A minibinder against a bacterial nitrogen regulatory protein

The binder covers a patch of a bacterial nitrogen regulatory protein where helices, strands and loops meet. One helix offers leucines and alanines, with an arginine farther along. Beside it lie a loop isoleucine, a histidine and an arginine on strands, and another helix bearing leucine and arginine.

Target sequence: MPDLAELFTPGRIALDVEATSKRQLLRELAELVARDLGVDAEAILEALLEREKLGSTAIGEGIAIPHARVESIDDLVGAFVRLVKGVDFDALDEEPVDLIFLLLAPVATSSAEHLRILAKLARALRDPELREALRHAESPERVLELLAAGRRQSRAA

Starting binder, 73 residues: SEERRRRVMRRVEEFIKKRGLSEEDAELLREIVEEYLSGRISEPDFRLALRFFFHLVGLAGPEADAFLAAILD

Backbone model:
Amino acid sequence: MPDLAELFTPGRIALDVEATSKRQLLRELAELVARDLGVDAEAILEALLEREKLGSTAIGEGIAIPHARVESIDDLVGAFVRLVKGVDFDALDEEPVDLIFLLLAPVATSSAEHLRILAKLARALRDPELREALRHAESPERVLELLAAGRRQSRAA
Amino acid sequence: SEERRRRVMRRVEEFIKKRGLSEEDAELLREIVEEYLSGRISEPDFRLALRFFFHLVGLAGPEADAFLAAILD
């Protein structure tokens, strides 16, 4: 099972981003990935918007995990955005969202593989210490360290 | 309890059959429910996993909520 940190690179991590709506945030995420991978941002955005129609990807506590299958990638891809100010994401707990983890999968990815990664990420983010550390991270490299340490702590305990 | 486990898994199988889930998706759903019944995941994590599952198989979120109500009592 892949380590969560392996899905991300510093180029797909953006801190202190400003967005005022869910749609603007999803566009920022699509552009971040597209810029890093050299792929079409509009295709990614369209896939994310289509999937959001099935229901909000907010999971509570200021976190959302937008996800979709896209044609332009060969492996699972993660991106992370932290907002300066949270945006309304239609969360069930009604909290604005400021920590956003994007997960994109190749179109051939099985539901089981995709779900496994989503569940692993969501489970790690239930740790309030990890959430606080992410809110205070000063660099993309620190975010990667936190994601790797979360896996290491789970195994050590 | 064992009685509750049997009742829940019967409802899961009825849902699988009624919706015509593929065998791969059916097995995934069974695994999610069994992890919850065994205590390996919490109720909040179980609810979230089901919402992800329904999202990934193209079923609407309200159906996930209805499924949860049917199997949790």

At the start, the binder's second helix rests Leu28 and Ile32 on target Leu115. Its third helix supplies Leu48, Phe52, His55 and Leu56, along with a salt bridge from Asp45 to target Arg126. All structures and changes in binding described here are computed, not measured. Each mutant is made from, and compared with, the working design, meaning the best so far.

1. Leucine 48 changes to tryptophan and arginine 51 to methionine, both in the binder's third helix. Leu48 rests on target Ile59, while the arginine grazes target Ser56 and Leu92. The predicted outcome is a large decline in binding. No reliable pose emerges, so crowding by the tryptophan is only a possibility.

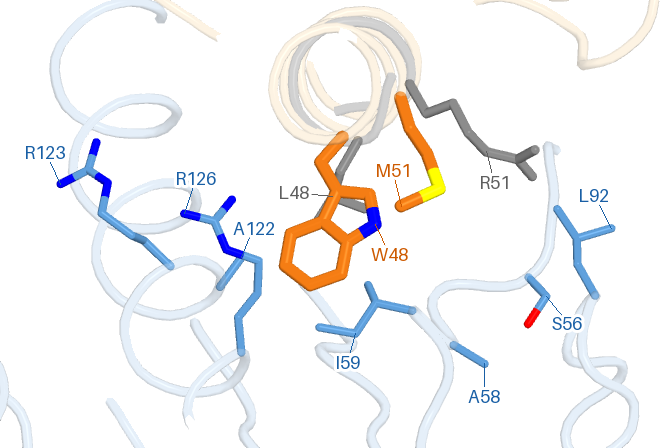
Leucine 48 to tryptophan and arginine 51 to methionine, with old side chains gray, new ones orange, and target residues, including Ile59 and Leu92, blue. The close-ups each come from a single predicted structure, whose polar contacts are dashed; the text follows the consensus of the predictions, so the two can differ.

2. This mutant takes isoleucine 32 to proline and isoleucine 41 to methionine. Ile32 touches target Leu115, whereas Ile41, in a loop, has no lasting target contact. It is predicted to bind far less avidly than the working design. Its placement is uncertain, but proline lacks an amide hydrogen and may disrupt the second helix.

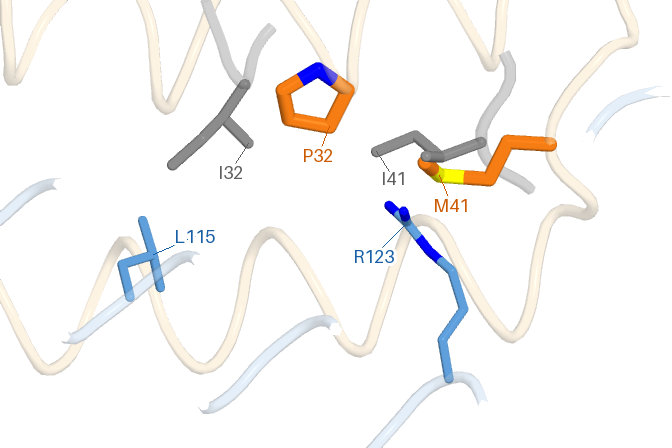
Isoleucine 32 to proline and isoleucine 41 to methionine, with target Leu115 and Arg123.

3. In the third helix, phenylalanine 52 goes to methionine and histidine 55 to glycine. Phe52 contacts target Ile59, His67, Leu115, Leu118 and Ala122; His55 lies against target Arg51, Leu54 and His67, with a backbone hydrogen bond to that arginine. The computed call is much better, and both mutations are carried forward. Met52 keeps only target Leu115 and Leu118, and Gly55 just brushes target Arg51 and Leu54. Shrinking contacts do not explain the gain, though removing either rigid ring may let the helix settle more comfortably.

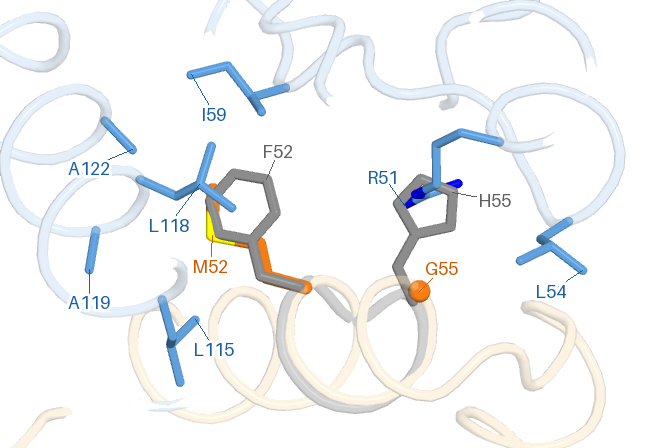
Phenylalanine 52 to methionine and histidine 55 to glycine, with target Arg51, Leu54, Leu115 and Leu118.

4. Leucine 28 to tryptophan is paired with leucine 56 to phenylalanine. Leu28 lies on target Ser111, Ala112 and Leu115; Leu56 nestles against target His114, Leu115 and Leu118, and its backbone hydrogen-bonds to target Arg69. Binding is expected to be much looser. The mutant finds no dependable pose, perhaps because one or both aromatic rings outgrow the space a leucine fills.

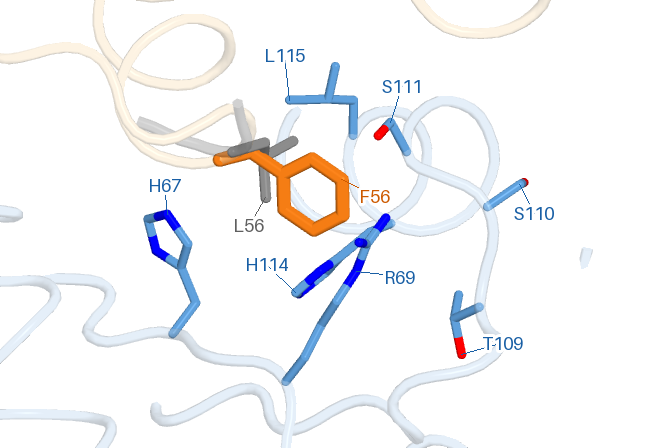
Leucine 56 to phenylalanine, with target His67, Arg69, His114 and Leu115.

5. Leucine 48, touching target Ile59, changes to phenylalanine, and phenylalanine 53, skimming target Leu115 from the same helix, to histidine. The modelled result for engagement of the target is a large loss. Phe48 additionally reaches target Leu118, Ala119 and Ala122, and His53 stays marginal, but binder Leu56 loses target Leu118. The larger residue at 48 may shift the helix, or histidine may weaken the binder's own packing.

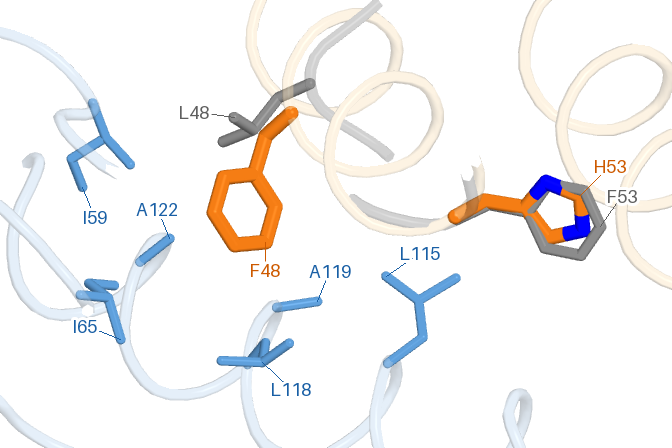
Leucine 48 to phenylalanine and phenylalanine 53 to histidine, with target Ile59, Leu115 and Leu118.

6. The binder is changed from arginine 51 to tyrosine and from glycine 61 to serine. Its arginine now grazes target Arg51 and Leu92, while Gly61, in the fourth helix, bonds backbone to backbone with target Leu54. The predicted outcome is an improvement, and this becomes the working design. Tyr51 remains peripheral. Ser61 keeps the hydrogen bond and adds another to the backbone of target Leu54, against which binder Ala60 now settles. The serine hydroxyl plausibly secures this edge, although the tyrosine's share cannot be separated.

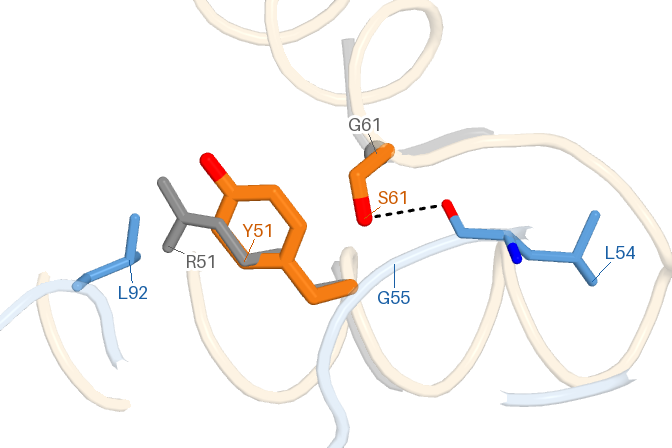
Glycine 61 to serine and arginine 51 to tyrosine, with target Leu54, Gly55 and Leu92.

7. Tyrosine 51, lightly touching target Arg51 and Leu92, goes to methionine, and serine 61, hydrogen-bonded to target Leu54, to isoleucine. The mutant is expected to bind much less avidly. Met51 makes only glancing contacts. Ile61 retains the backbone bond and leans on target Leu54 and Gly55, but the hydroxyl's bond and binder Ala60's contact disappear. Nonpolar bulk may be a poor substitute for them.

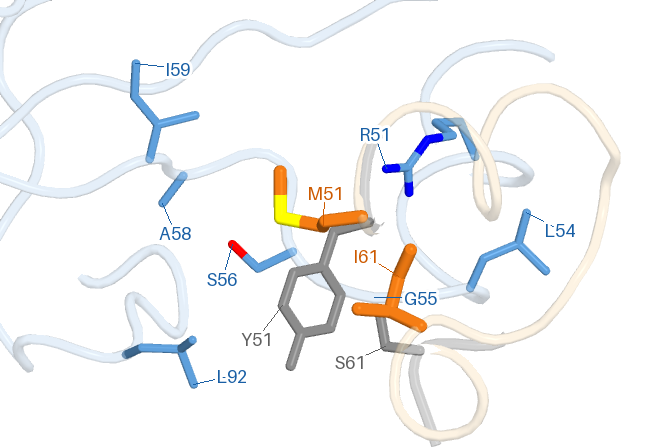
Serine 61 to isoleucine and tyrosine 51 to methionine, with target Arg51, Leu54, Gly55 and Ile59.

8. In the second helix, aspartate 25 changes to tyrosine and leucine 28 to isoleucine. Asp25 hydrogen-bonds to target Ser111, and Leu28 covers target Ser111, Ala112 and Leu115. The computed call is far worse, with no trustworthy placement. Removing the carboxylate may cost the hydrogen bond, and isoleucine, branched close to the backbone, may fit this helix less well.

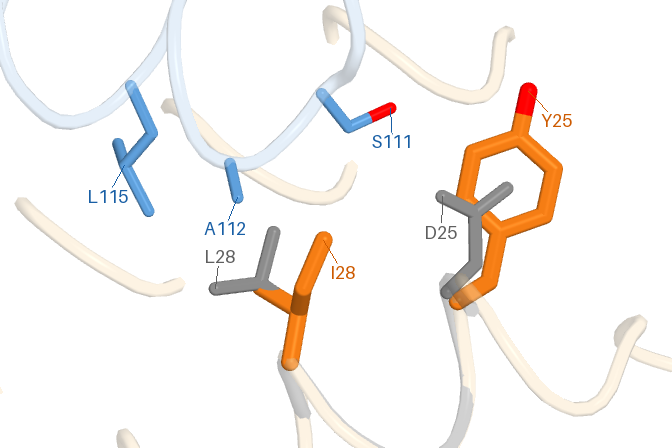
Leucine 28 to isoleucine and aspartate 25 to tyrosine, laid onto the earlier design's pose beside target Ser111, Ala112 and Leu115.

9. Leucine 56 to tyrosine comes with glycine 58 to isoleucine. Leu56 sits against target His114, Leu115 and Leu118, and Gly58, in the following loop, brushes target Leu54. The prediction is for far looser binding. With the pose unresolved, the cause is conjectural: tyrosine may be too large, or the loop may need glycine's flexibility.

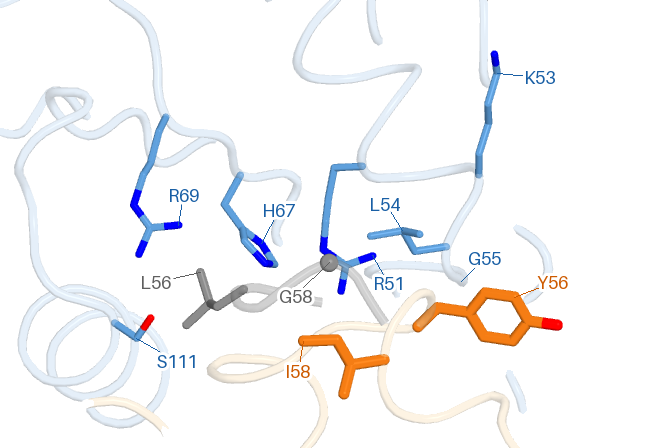
Leucine 56 to tyrosine and glycine 58 to isoleucine, laid onto the earlier design's pose beside target Leu54, His67 and Arg69.

10. Aspartate 25, bonded to target Ser111, changes to glutamate, and tyrosine 51, grazing target Arg51 and Leu92, to tryptophan. Modelled engagement falls steeply. Glu25 touches target Ser111 without a hydrogen bond, and Trp51 stays peripheral. Binder Met52 gains target Ala122 and binder Phe53 gains target Leu115, but the binder's Leu28, Leu56 and Ala60 lose their links to target Ser111, Arg69 and Leu54, respectively. Such scattered changes suggest that the whole binder shifts.

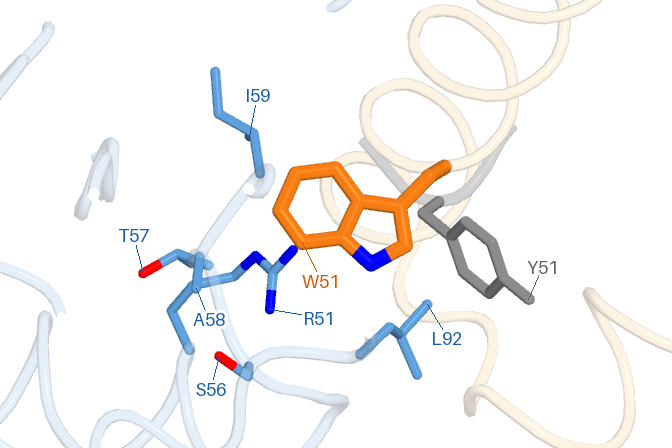
Tyrosine 51 to tryptophan, with target Arg51, Ser56 and Leu92.

11. The third helix is changed from alanine 49 to serine and from leucine 56 to phenylalanine. Ala49 hardly reaches target Leu115, while Leu56 meets target His114, Leu115 and Leu118. The predicted outcome is a large decline. Ser49 remains marginal, and Phe56 adds target His67 and Ser111 but lacks the backbone bond to target Arg69. The ring may push the backbone out of bonding range.

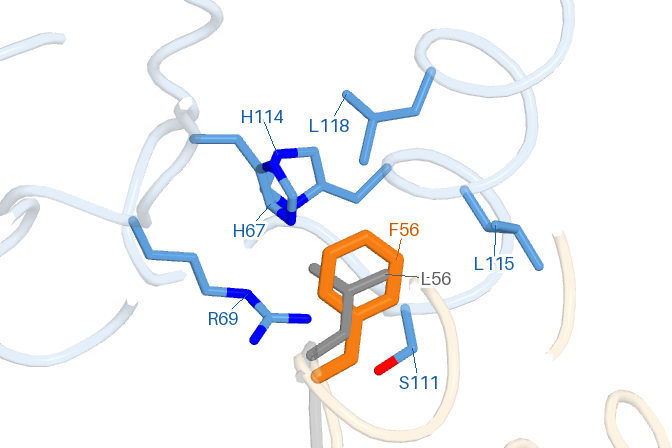
Leucine 56 to phenylalanine, with target His67, Arg69, Ser111 and His114.

12. This mutant takes phenylalanine 53 to valine and loop leucine 59 to methionine. The old residues only skim target Leu115 and Leu54, respectively. It is predicted to bind far less avidly. Val53 contacts target Leu115 more fully, Met59 stays marginal, and binder Ala60 leaves target Leu54. These small changes scarcely explain the result; the old residues may support the binder's fold.

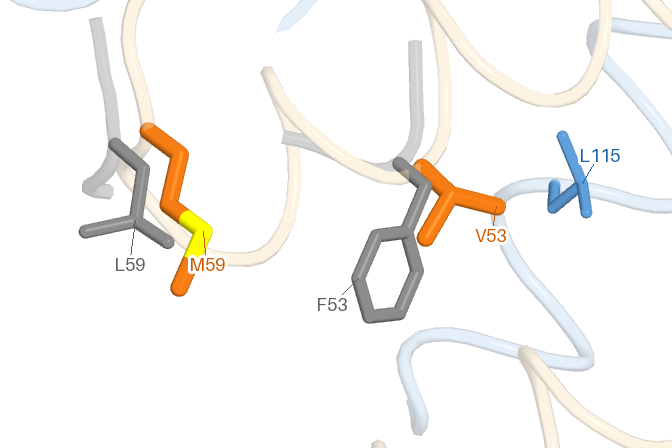
Phenylalanine 53 to valine and leucine 59 to methionine, with target Leu115.

13. Leucine 56, lying on target His114, Leu115 and Leu118, goes to glutamate, and leucine 59, brushing target Leu54, to tyrosine. The computed call is much worse. Tyr59 stays peripheral, while Glu56 forms a salt bridge with target Arg69 and a hydrogen bond to target His114. However, it loses the backbone bond and target Leu118, and binder Ile32 and Met52 lose target Leu115. The new polar pairs probably cannot repay the lost packing and the cost of stripping water from a carboxylate.

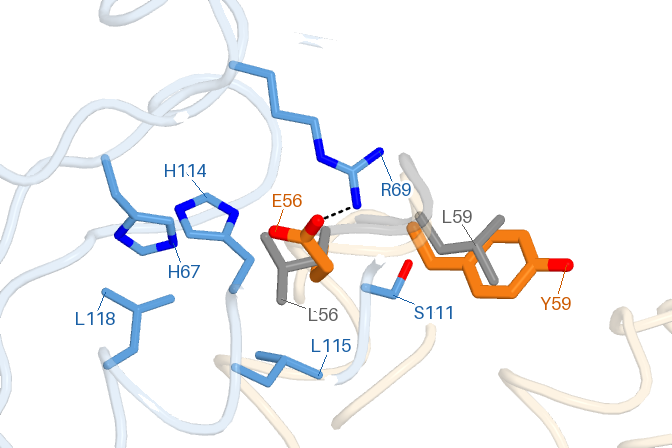
Leucine 56 to glutamate and leucine 59 to tyrosine, with target Arg69, His114, Leu115 and Leu118.

14. Leucine 28 to asparagine accompanies leucine 56 to glutamine. Both leucines bear on target Leu115 and its neighbours. Binding is expected to be much looser, and no convincing pose is found. Amides approximate leucine's size but are presumably poor partners for this largely nonpolar surface.

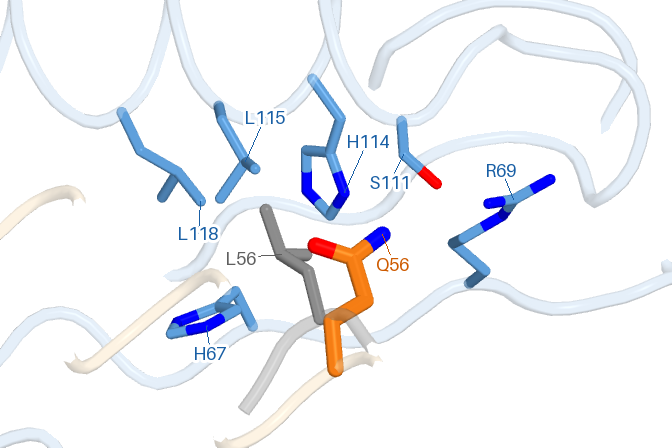
Leucine 56 to glutamine, with target His114, Leu115 and Leu118.

15. Leucine 48, on target Ile59, changes to phenylalanine, and glycine 55, just reaching target Arg51 and Leu54, to glutamate. The modelled result for engagement is a large loss. Phe48 again extends to target Leu118, Ala119 and Ala122. Glu55 forms a salt bridge with target Arg51 and a hydrogen bond to target His67, and binder Glu31 pairs with target Arg116. Yet binder Asp25 loses its bond to target Ser111, and binder Leu56 its links to target Arg69 and Leu118. The new contacts seem to displace more useful ones.

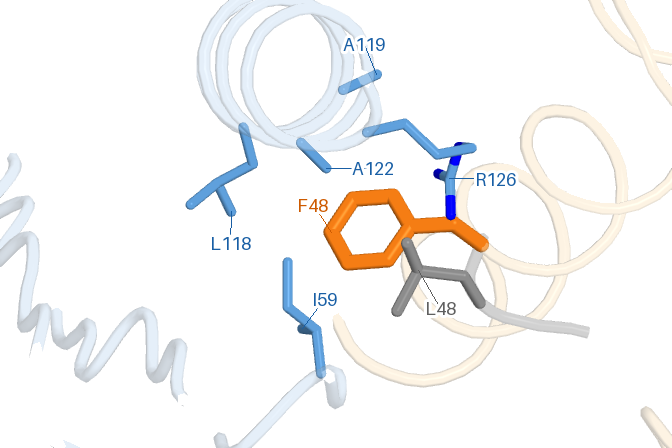
Leucine 48 to phenylalanine, with target Ile59, Leu118, Ala119 and Ala122.

16. Methionine 52, against target Leu115 and Leu118, is changed to threonine, and serine 61, bonded to target Leu54, to phenylalanine. The predicted outcome is a sharp decline. Thr52 keeps the same partners, though its shorter side chain may cover them poorly. Phe61 retains the backbone bond and contacts target Arg51, Leu54 and Gly55, but, as with isoleucine, the hydroxyl's bond and binder Ala60's contact vanish.

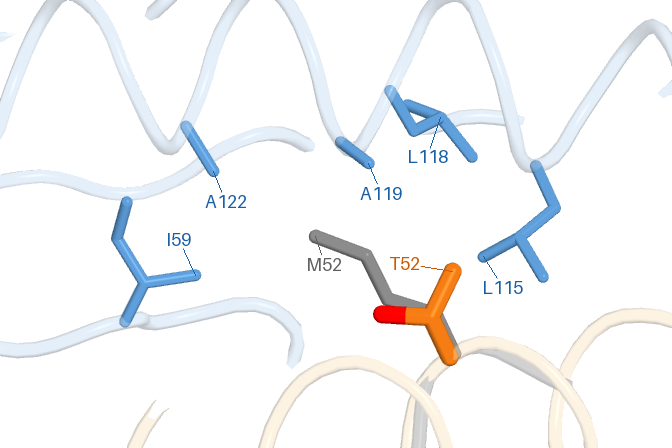
Methionine 52 to threonine, with target Ile59, Leu115 and Leu118.

17. Leucine 28 to isoleucine is combined with leucine 56 to glutamine, replacing side chains that share target Leu115. The mutant is predicted to bind far less avidly and cannot be placed with confidence. Isoleucine preserves nonpolar character, so its altered shape, the glutamine's polarity, or both may be responsible.

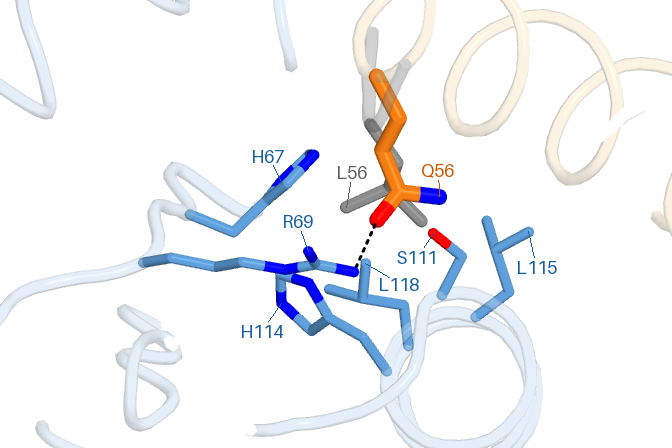
Leucine 56 to glutamine, with target Arg69, His114, Leu115 and Leu118.

The best design overall is mutant 6, which carries arginine 51 to tyrosine, phenylalanine 52 to methionine, histidine 55 to glycine and glycine 61 to serine. It is predicted to bind far better than the starting binder, and its interface is modelled with confidence.

Final sequence: SEERRRRVMRRVEEFIKKRGLSEEDAELLREIVEEYLSGRISEPDFRLALYMFFGLVGLASPEADAFLAAILD

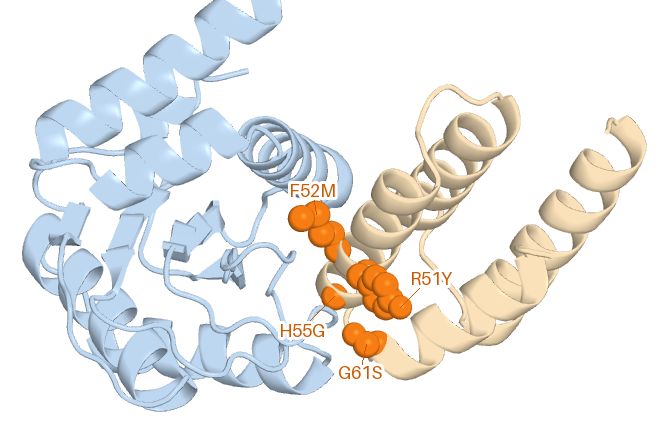
The whole final complex, with the target pale blue, the binder pale orange and side chains that differ from the start as orange spheres.

For this target, the predictions favor medium-sized aliphatic side chains around its Leu115 and Leu118, supplied by binder Leu28, Ile32, Met52 and Leu56, with binder Leu48 on target Ile59. Polar links surround this core: binder Asp25 to target Ser111, binder Asp45 to target Arg126, and the backbone of binder Leu56 to target Arg69. Near target Leu54 they favor small binder residues, with glycine at 55, alanine at 60 and a hydrogen-bonding serine at 61. Binder Tyr51 belongs to the favored combination but makes little contact.

Because the mutations come in pairs, preferences at single positions remain inferences. With that caution, the predictions favor avoiding aromatic bulk at binder positions 28, 48, 56 and 61, polar replacements for the core leucines, and proline in the second helix. They also favor leaving binder Phe53 in place, and declining extra contacts, even salt bridges, that come at the expense of the existing packing and backbone hydrogen bonds.